A phenylalanine, set beside a leucine on one of the target's helices, is the most distinctive residue of the site examined here. The target is a STAS/SEC14 domain-containing protein, or possibly one domain of it, and the binder is a helical miniprotein of 90 residues. All structures and changes in binding are computational predictions, and none is a laboratory measurement.

Target sequence: MIDAVYFEFGLVEIYKYFVIVVMKEGITVKPEYNADLESLAEKYFKDKKFGYITNRKNSYAVNPMIYLKTSEIQNLVAFAVVSPDGMKATNLEVEKLFLKKPLKHFTNIEDAKIWIVEMIENPYSR

Starting binder sequence: SKKLLKKYKKAAEDLLEYLEEEYKGKGFYNDIKTMIDALIALSLEKLKKKKPKLIRIIRKMIKRFRKEGEKEAKDVLDKAEKIVNTFANN

Folding the sequences together gives this model.
Amino acid sequence: MIDAVYFEFGLVEIYKYFVIVVMKEGITVKPEYNADLESLAEKYFKDKKFGYITNRKNSYAVNPMIYLKTSEIQNLVAFAVVSPDGMKATNLEVEKLFLKKPLKHFTNIEDAKIWIVEMIENPYSR
Amino acid sequence: SKKLLKKYKKAAEDLLEYLEEEYKGKGFYNDIKTMIDALIALSLEKLKKKKPKLIRIIRKMIKRFRKEGEKEAKDVLDKAEKIVNTFANN
């Protein structure tokens, strides 16, 4: 872990190839939170590809309009959603409608990390 | 049509308002809110193109919430199902 940054919406841990985000219980993730991610991308990943991992430990809502803005971050290549239960995958089908980049669900964070690194090195890999 | 889409979105907004008033703080609230916000935000073009897929997704979520939700969610989910059936038939 390179750094950890606390925001209004939660905790962001910074790693070499990705960020790991834990959103606070009971919030609605809003499009304006994308400005914080843009700042992190500039500070920690300038001219480098990276991925976004959301570790869904808490219950929260997502305003899916955030994904339209997040899709515009050029060096952000892929999104991983980690939750302990695959039953949450139905909500992701709706969220995917707004995201213009790869999004994949995982039940453990280590598999998500591996997949993100693969997407950085070989974005068209099988 | 645009007029039917406006009616559908208004019904979804009314349901969201009811959900917030009655069920704020319940576990299923956040998942249903995400779905409703998505439906309100979708353009007419995406709604028309994705209609069969959207109906399947919404019905699957309603079915899941009925199994995982408390009895108090029944009224919200009955209203949501009525809206989805109206959308599917038009």

Each mutant is built on, and compared with, the working design, meaning the best one so far. Initially this is the starting binder, which the calculation cannot place reliably on the target.

The first mutant combines D31→Q in binder helix 2 with R64→M in helix 3, where neither original residue has assignable contacts. Predicted binding is weaker. The mutant also lacks a dependable placement, so the structure offers no explanation.

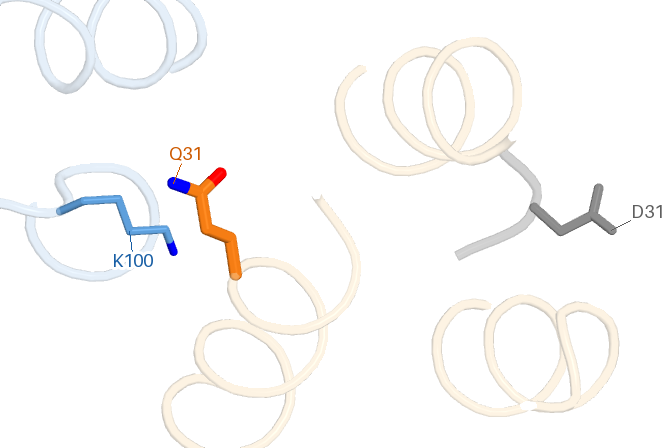
D31→Q near target K100, with the old binder overlaid on the new pose; the old side chain is gray, the new one orange and target residues blue. These views use one predicted model apiece and draw its polar contacts as dashes; the text goes by what most predictions agree on, which may be fewer bonds.

A38→R in helix 2 is paired with K46→Q in a loop, again without known contacts to begin from. The calculation disfavors the pair. The binding mode remains unresolved, and neither substitution can be singled out.

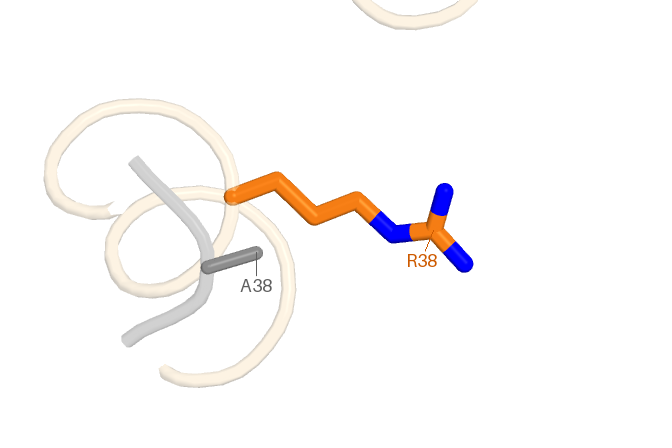
A38→R, with the old binder overlaid on the new pose and no target residue close enough to draw.

A41→F in helix 2 and K60→T in helix 3 likewise replace residues with no established partners. Predicted binding is essentially unchanged, and the pair is set aside. F41 lies against target P64, M65 and F98, a nonpolar patch suited to an aromatic ring, while T60 makes no consistent contact. The plausible packing brings no net gain.

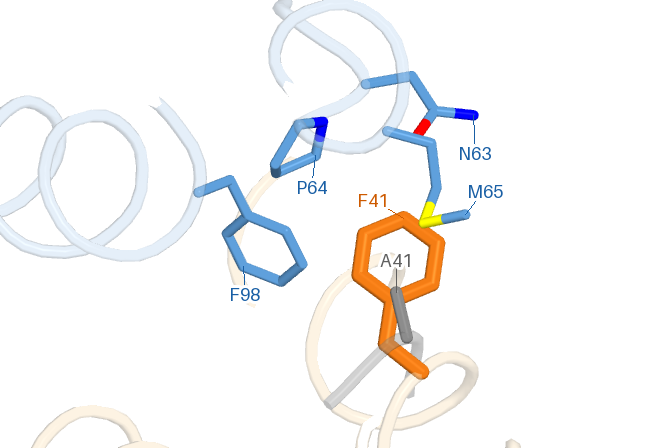
A41→F with target N63, P64, M65 and F98.

E68→S shortens an acidic residue of helix 3 whose contacts are undefined. The calculation is indifferent, and the starting binder remains the working design. S68 forms no lasting interaction with the target.

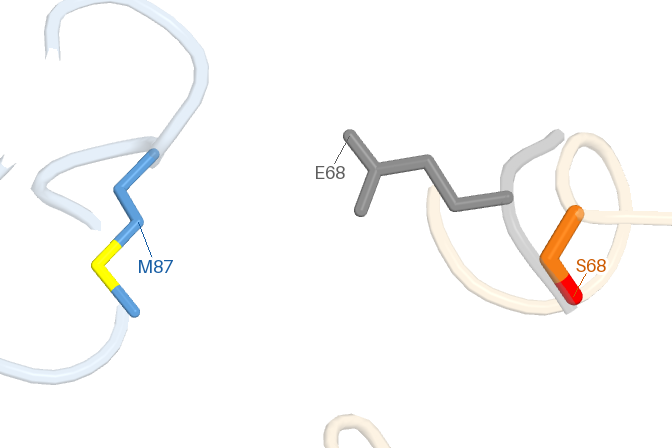
E68→S with target M87.

A38→E puts a carboxylate on helix 2, in place of an alanine with no assigned partner. This mutant is disfavored by the calculation. It has no trustworthy placement, so any structural reason is uncertain.

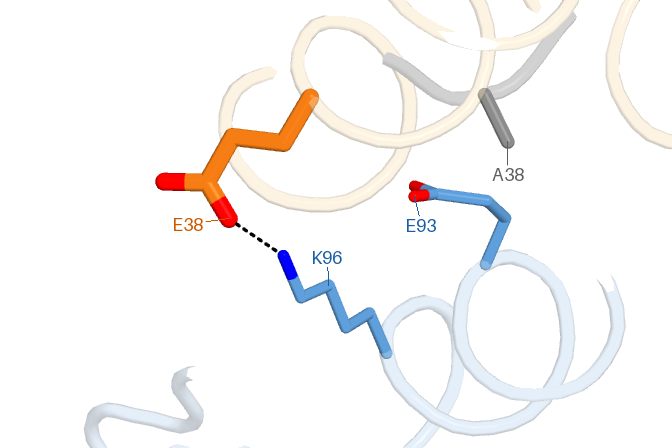
A38→E with target E93 and K96, the old binder overlaid on the new pose.

G27→K alters the loop before helix 2, where the glycine has no defined contacts. Predicted binding is much stronger, and the mutant becomes the working design. The binder now has a defined position on the target, yet K27 itself makes no steady contact. Replacing a flexible glycine may restrict the loop and help position helix 2, although the contacts cannot establish this.

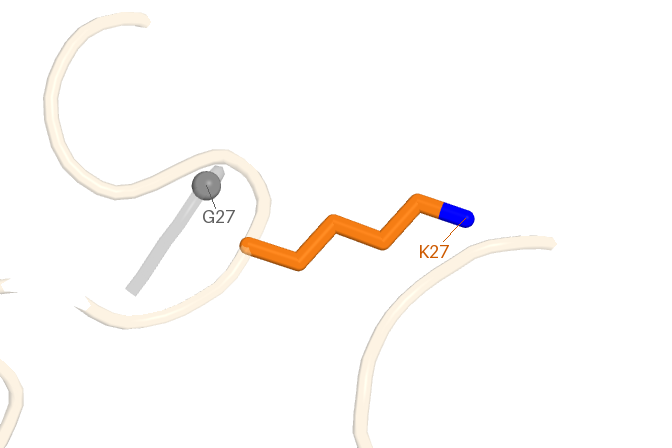
G27→K, with the old binder overlaid on the new pose and no target residue within drawing range.

K50→I replaces a helix 3 lysine that rests against target L97 and hydrogen bonds to its backbone. The calculation strongly disfavors it. The mutant can no longer be placed reliably. An isoleucine side chain cannot donate a hydrogen bond, which suggests that this polar link helps locate the binder.

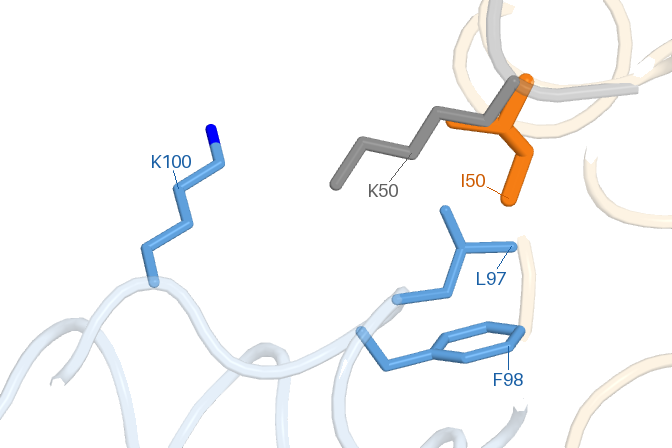
K50→I with target L97, F98 and K100, the mutant overlaid on the earlier design's pose.

A11→E in helix 1 and L39→I in helix 2 change residues that do not consistently reach the target. The pair is favored by the calculation, and both substitutions enter the working design. Neither new side chain engages the target. An effect on the binder's own fold is possible, but the contacts do not explain the gain or show which substitution supplies it.

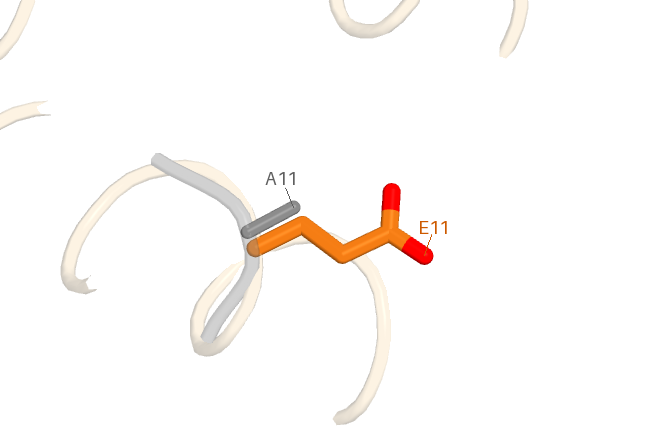
A11→E, with no target residue near enough to be shown.

D37→K reverses the charge of a helix 2 residue lying against target N63. Predicted binding stays about level, and the aspartate is retained. K37 meets the same asparagine, so the sign of the charge seems to matter little beside this neutral partner.

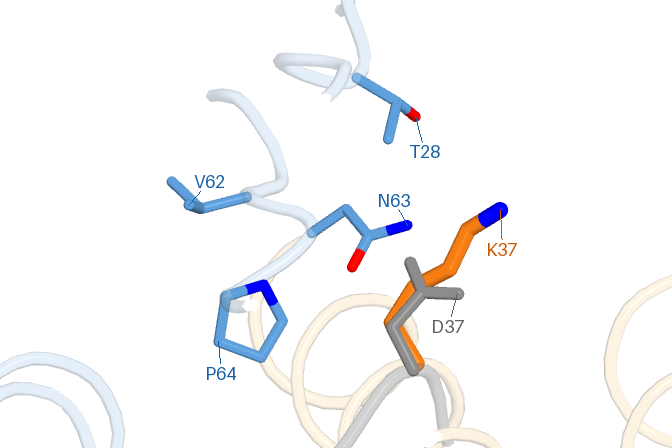
D37→K with target T28, V62, N63 and P64.

L54→Y enlarges a helix 3 leucine that sits against target L97 and F98. The result is much weaker predicted binding. Y54 keeps both partners and hydrogen bonds to the L97 backbone, but binder K50 loses its own hydrogen bond and packing there. The tyrosine appears to displace the lysine without making up for it.

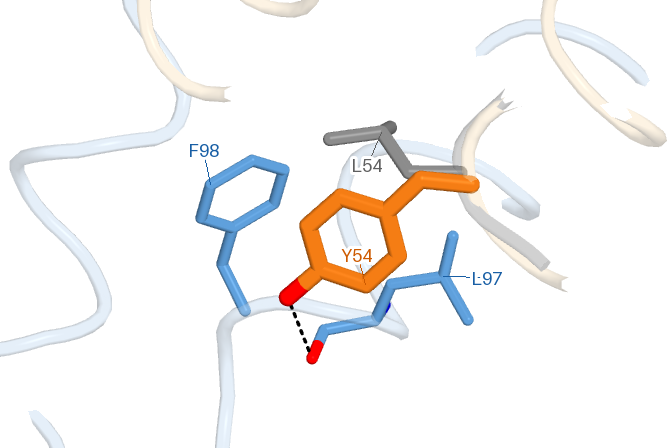
L54→Y with target L97 and F98.

A38→E is next combined with L44→F. In the working design, binder A38 only grazes target P64 and V94, and the loop residue L44 contacts target M65. The combination is strongly disfavored by the calculation, and the defined binding mode disappears. Position 38 faces nonpolar groups that would poorly accommodate a large charged side chain, consistent with the earlier arginine and glutamate mutants. F44 may also contribute.

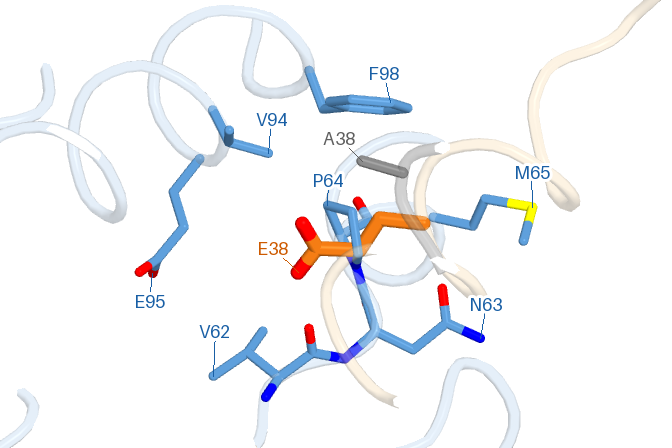
A38→E with target V62, N63, P64, M65, V94, E95 and F98, the mutant overlaid on the earlier design's pose.

K33→M and I57→F are introduced together. K33 in helix 2 hydrogen bonds to target T28 and lies against T28 and A61, while I57 in helix 3 contacts target E93 and V94. Predicted binding weakens. M33 forms no hydrogen bond and only brushes its former partners, and F57 keeps E93 but exchanges V94 for L97. Binder K60 also loses its salt bridge to target E93, and binder R64 leaves target K88. Either the missing donor or a shift caused by the bulkier ring could be responsible.

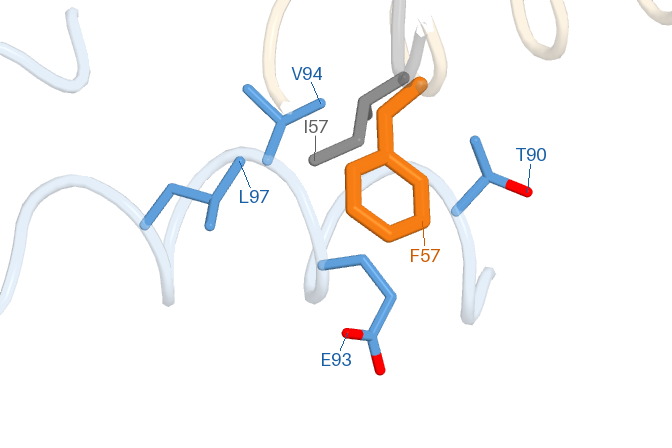
I57→F with target T90, E93, V94 and L97.

N30→I replaces a helix 2 asparagine that hydrogen bonds to target S59 and lies along Y60 and A61. The calculation disfavors this by a wide margin. I30 preserves the packing but not the hydrogen bond, implying that this target loop needs a polar partner here.

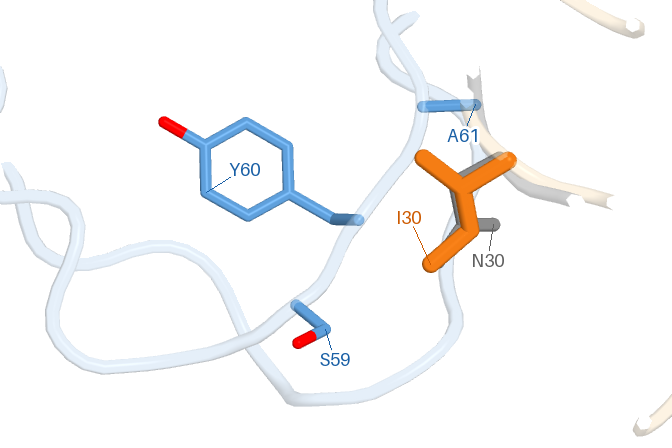
N30→I with target S59, Y60 and A61.

K60→E reverses a helix 3 charge that forms a salt bridge with target E93, in a side chain that also touches T90. There is little change in predicted binding, and the lysine stays. E60 has no persistent target contact, while binder I40 gains one with target M65. The salt bridge may be worth little, as is common near solvent, or the new packing may offset its loss.

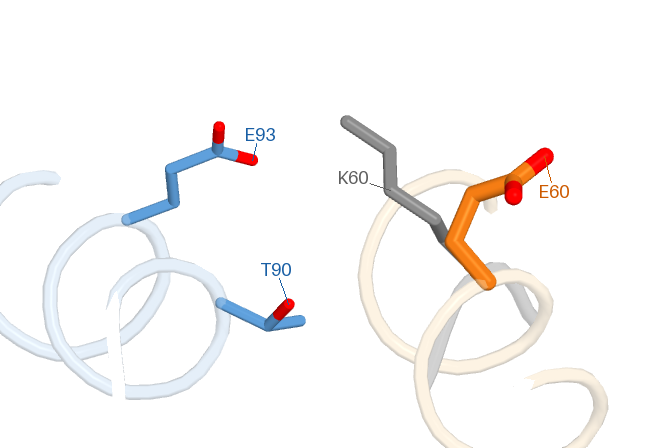
K60→E with target T90 and E93.

K50→I is tested again, now with E11 and I39 present; the lysine still touches target L97 and bonds to its backbone. Predicted binding is far weaker. I50 contacts both L97 and F98, but the backbone hydrogen bond is gone, as is the one between binder K33 and target T28. Added nonpolar contact apparently cannot replace the lysine's polar link.

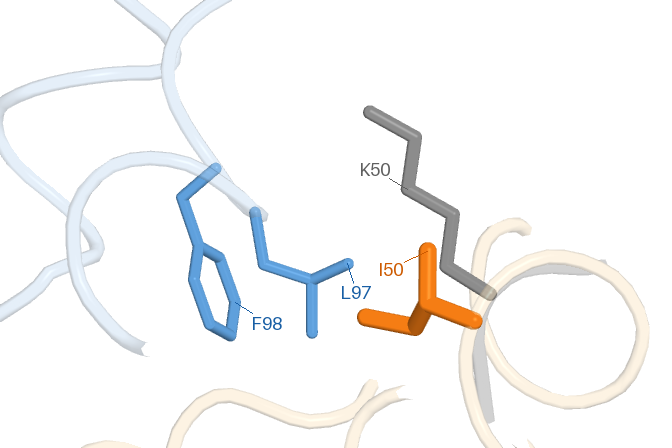
K50→I with target L97 and F98.

D37→L puts a nonpolar side chain in place of the helix 2 aspartate adjoining target N63. The calculation favors it, and it joins the working design. L37 contacts the same asparagine. Since aspartate and lysine perform alike, the gain may come from avoiding a partly buried charge of either sign, or from leucine's good fit to a helix.

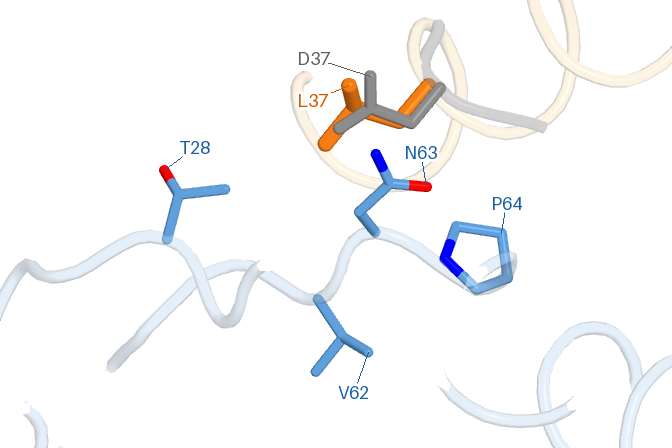
D37→L with target T28, V62, N63 and P64.

The best design overall carries A11→E, G27→K, D37→L and L39→I. Its interface is confidently modelled, and its predicted binding is much stronger than that of the starting binder.

Final binder sequence: SKKLLKKYKKEAEDLLEYLEEEYKGKKFYNDIKTMILAIIALSLEKLKKKKPKLIRIIRKMIKRFRKEGEKEAKDVLDKAEKIVNTFANN

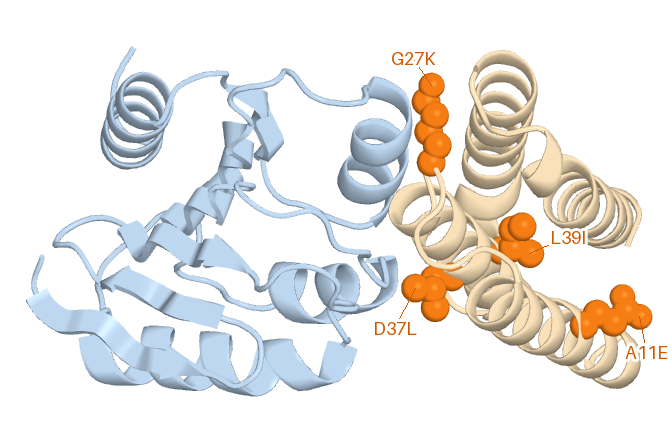
The final complex, with the target pale blue, the binder pale orange and side chains that differ from the start as orange spheres.

The predictions favor a binder that covers the target's nonpolar patch with modestly sized aliphatic side chains. Binder A41, L44, L47, L54, I57 and M61 together cover target M65, V94, L97 and F98, and an uncharged leucine is preferred at position 37, beside target N63. Polar side chains flank this patch: binder N30 bonds to target S59, and binder K50 to the backbone of target L97. The hydrogen bonds from binder D31, K33 and T34 to target N91, T28 and the V62 backbone are also present, though not tested individually. Away from the contacts, the calculation favors lysine over glycine at position 27, and E11 with I39 as a pair, while it shows little preference for the charge at position 60. The predictions argue against isoleucine at 30 or 50, a large charged residue at 38, and a tyrosine at 54 that appears to crowd out K50.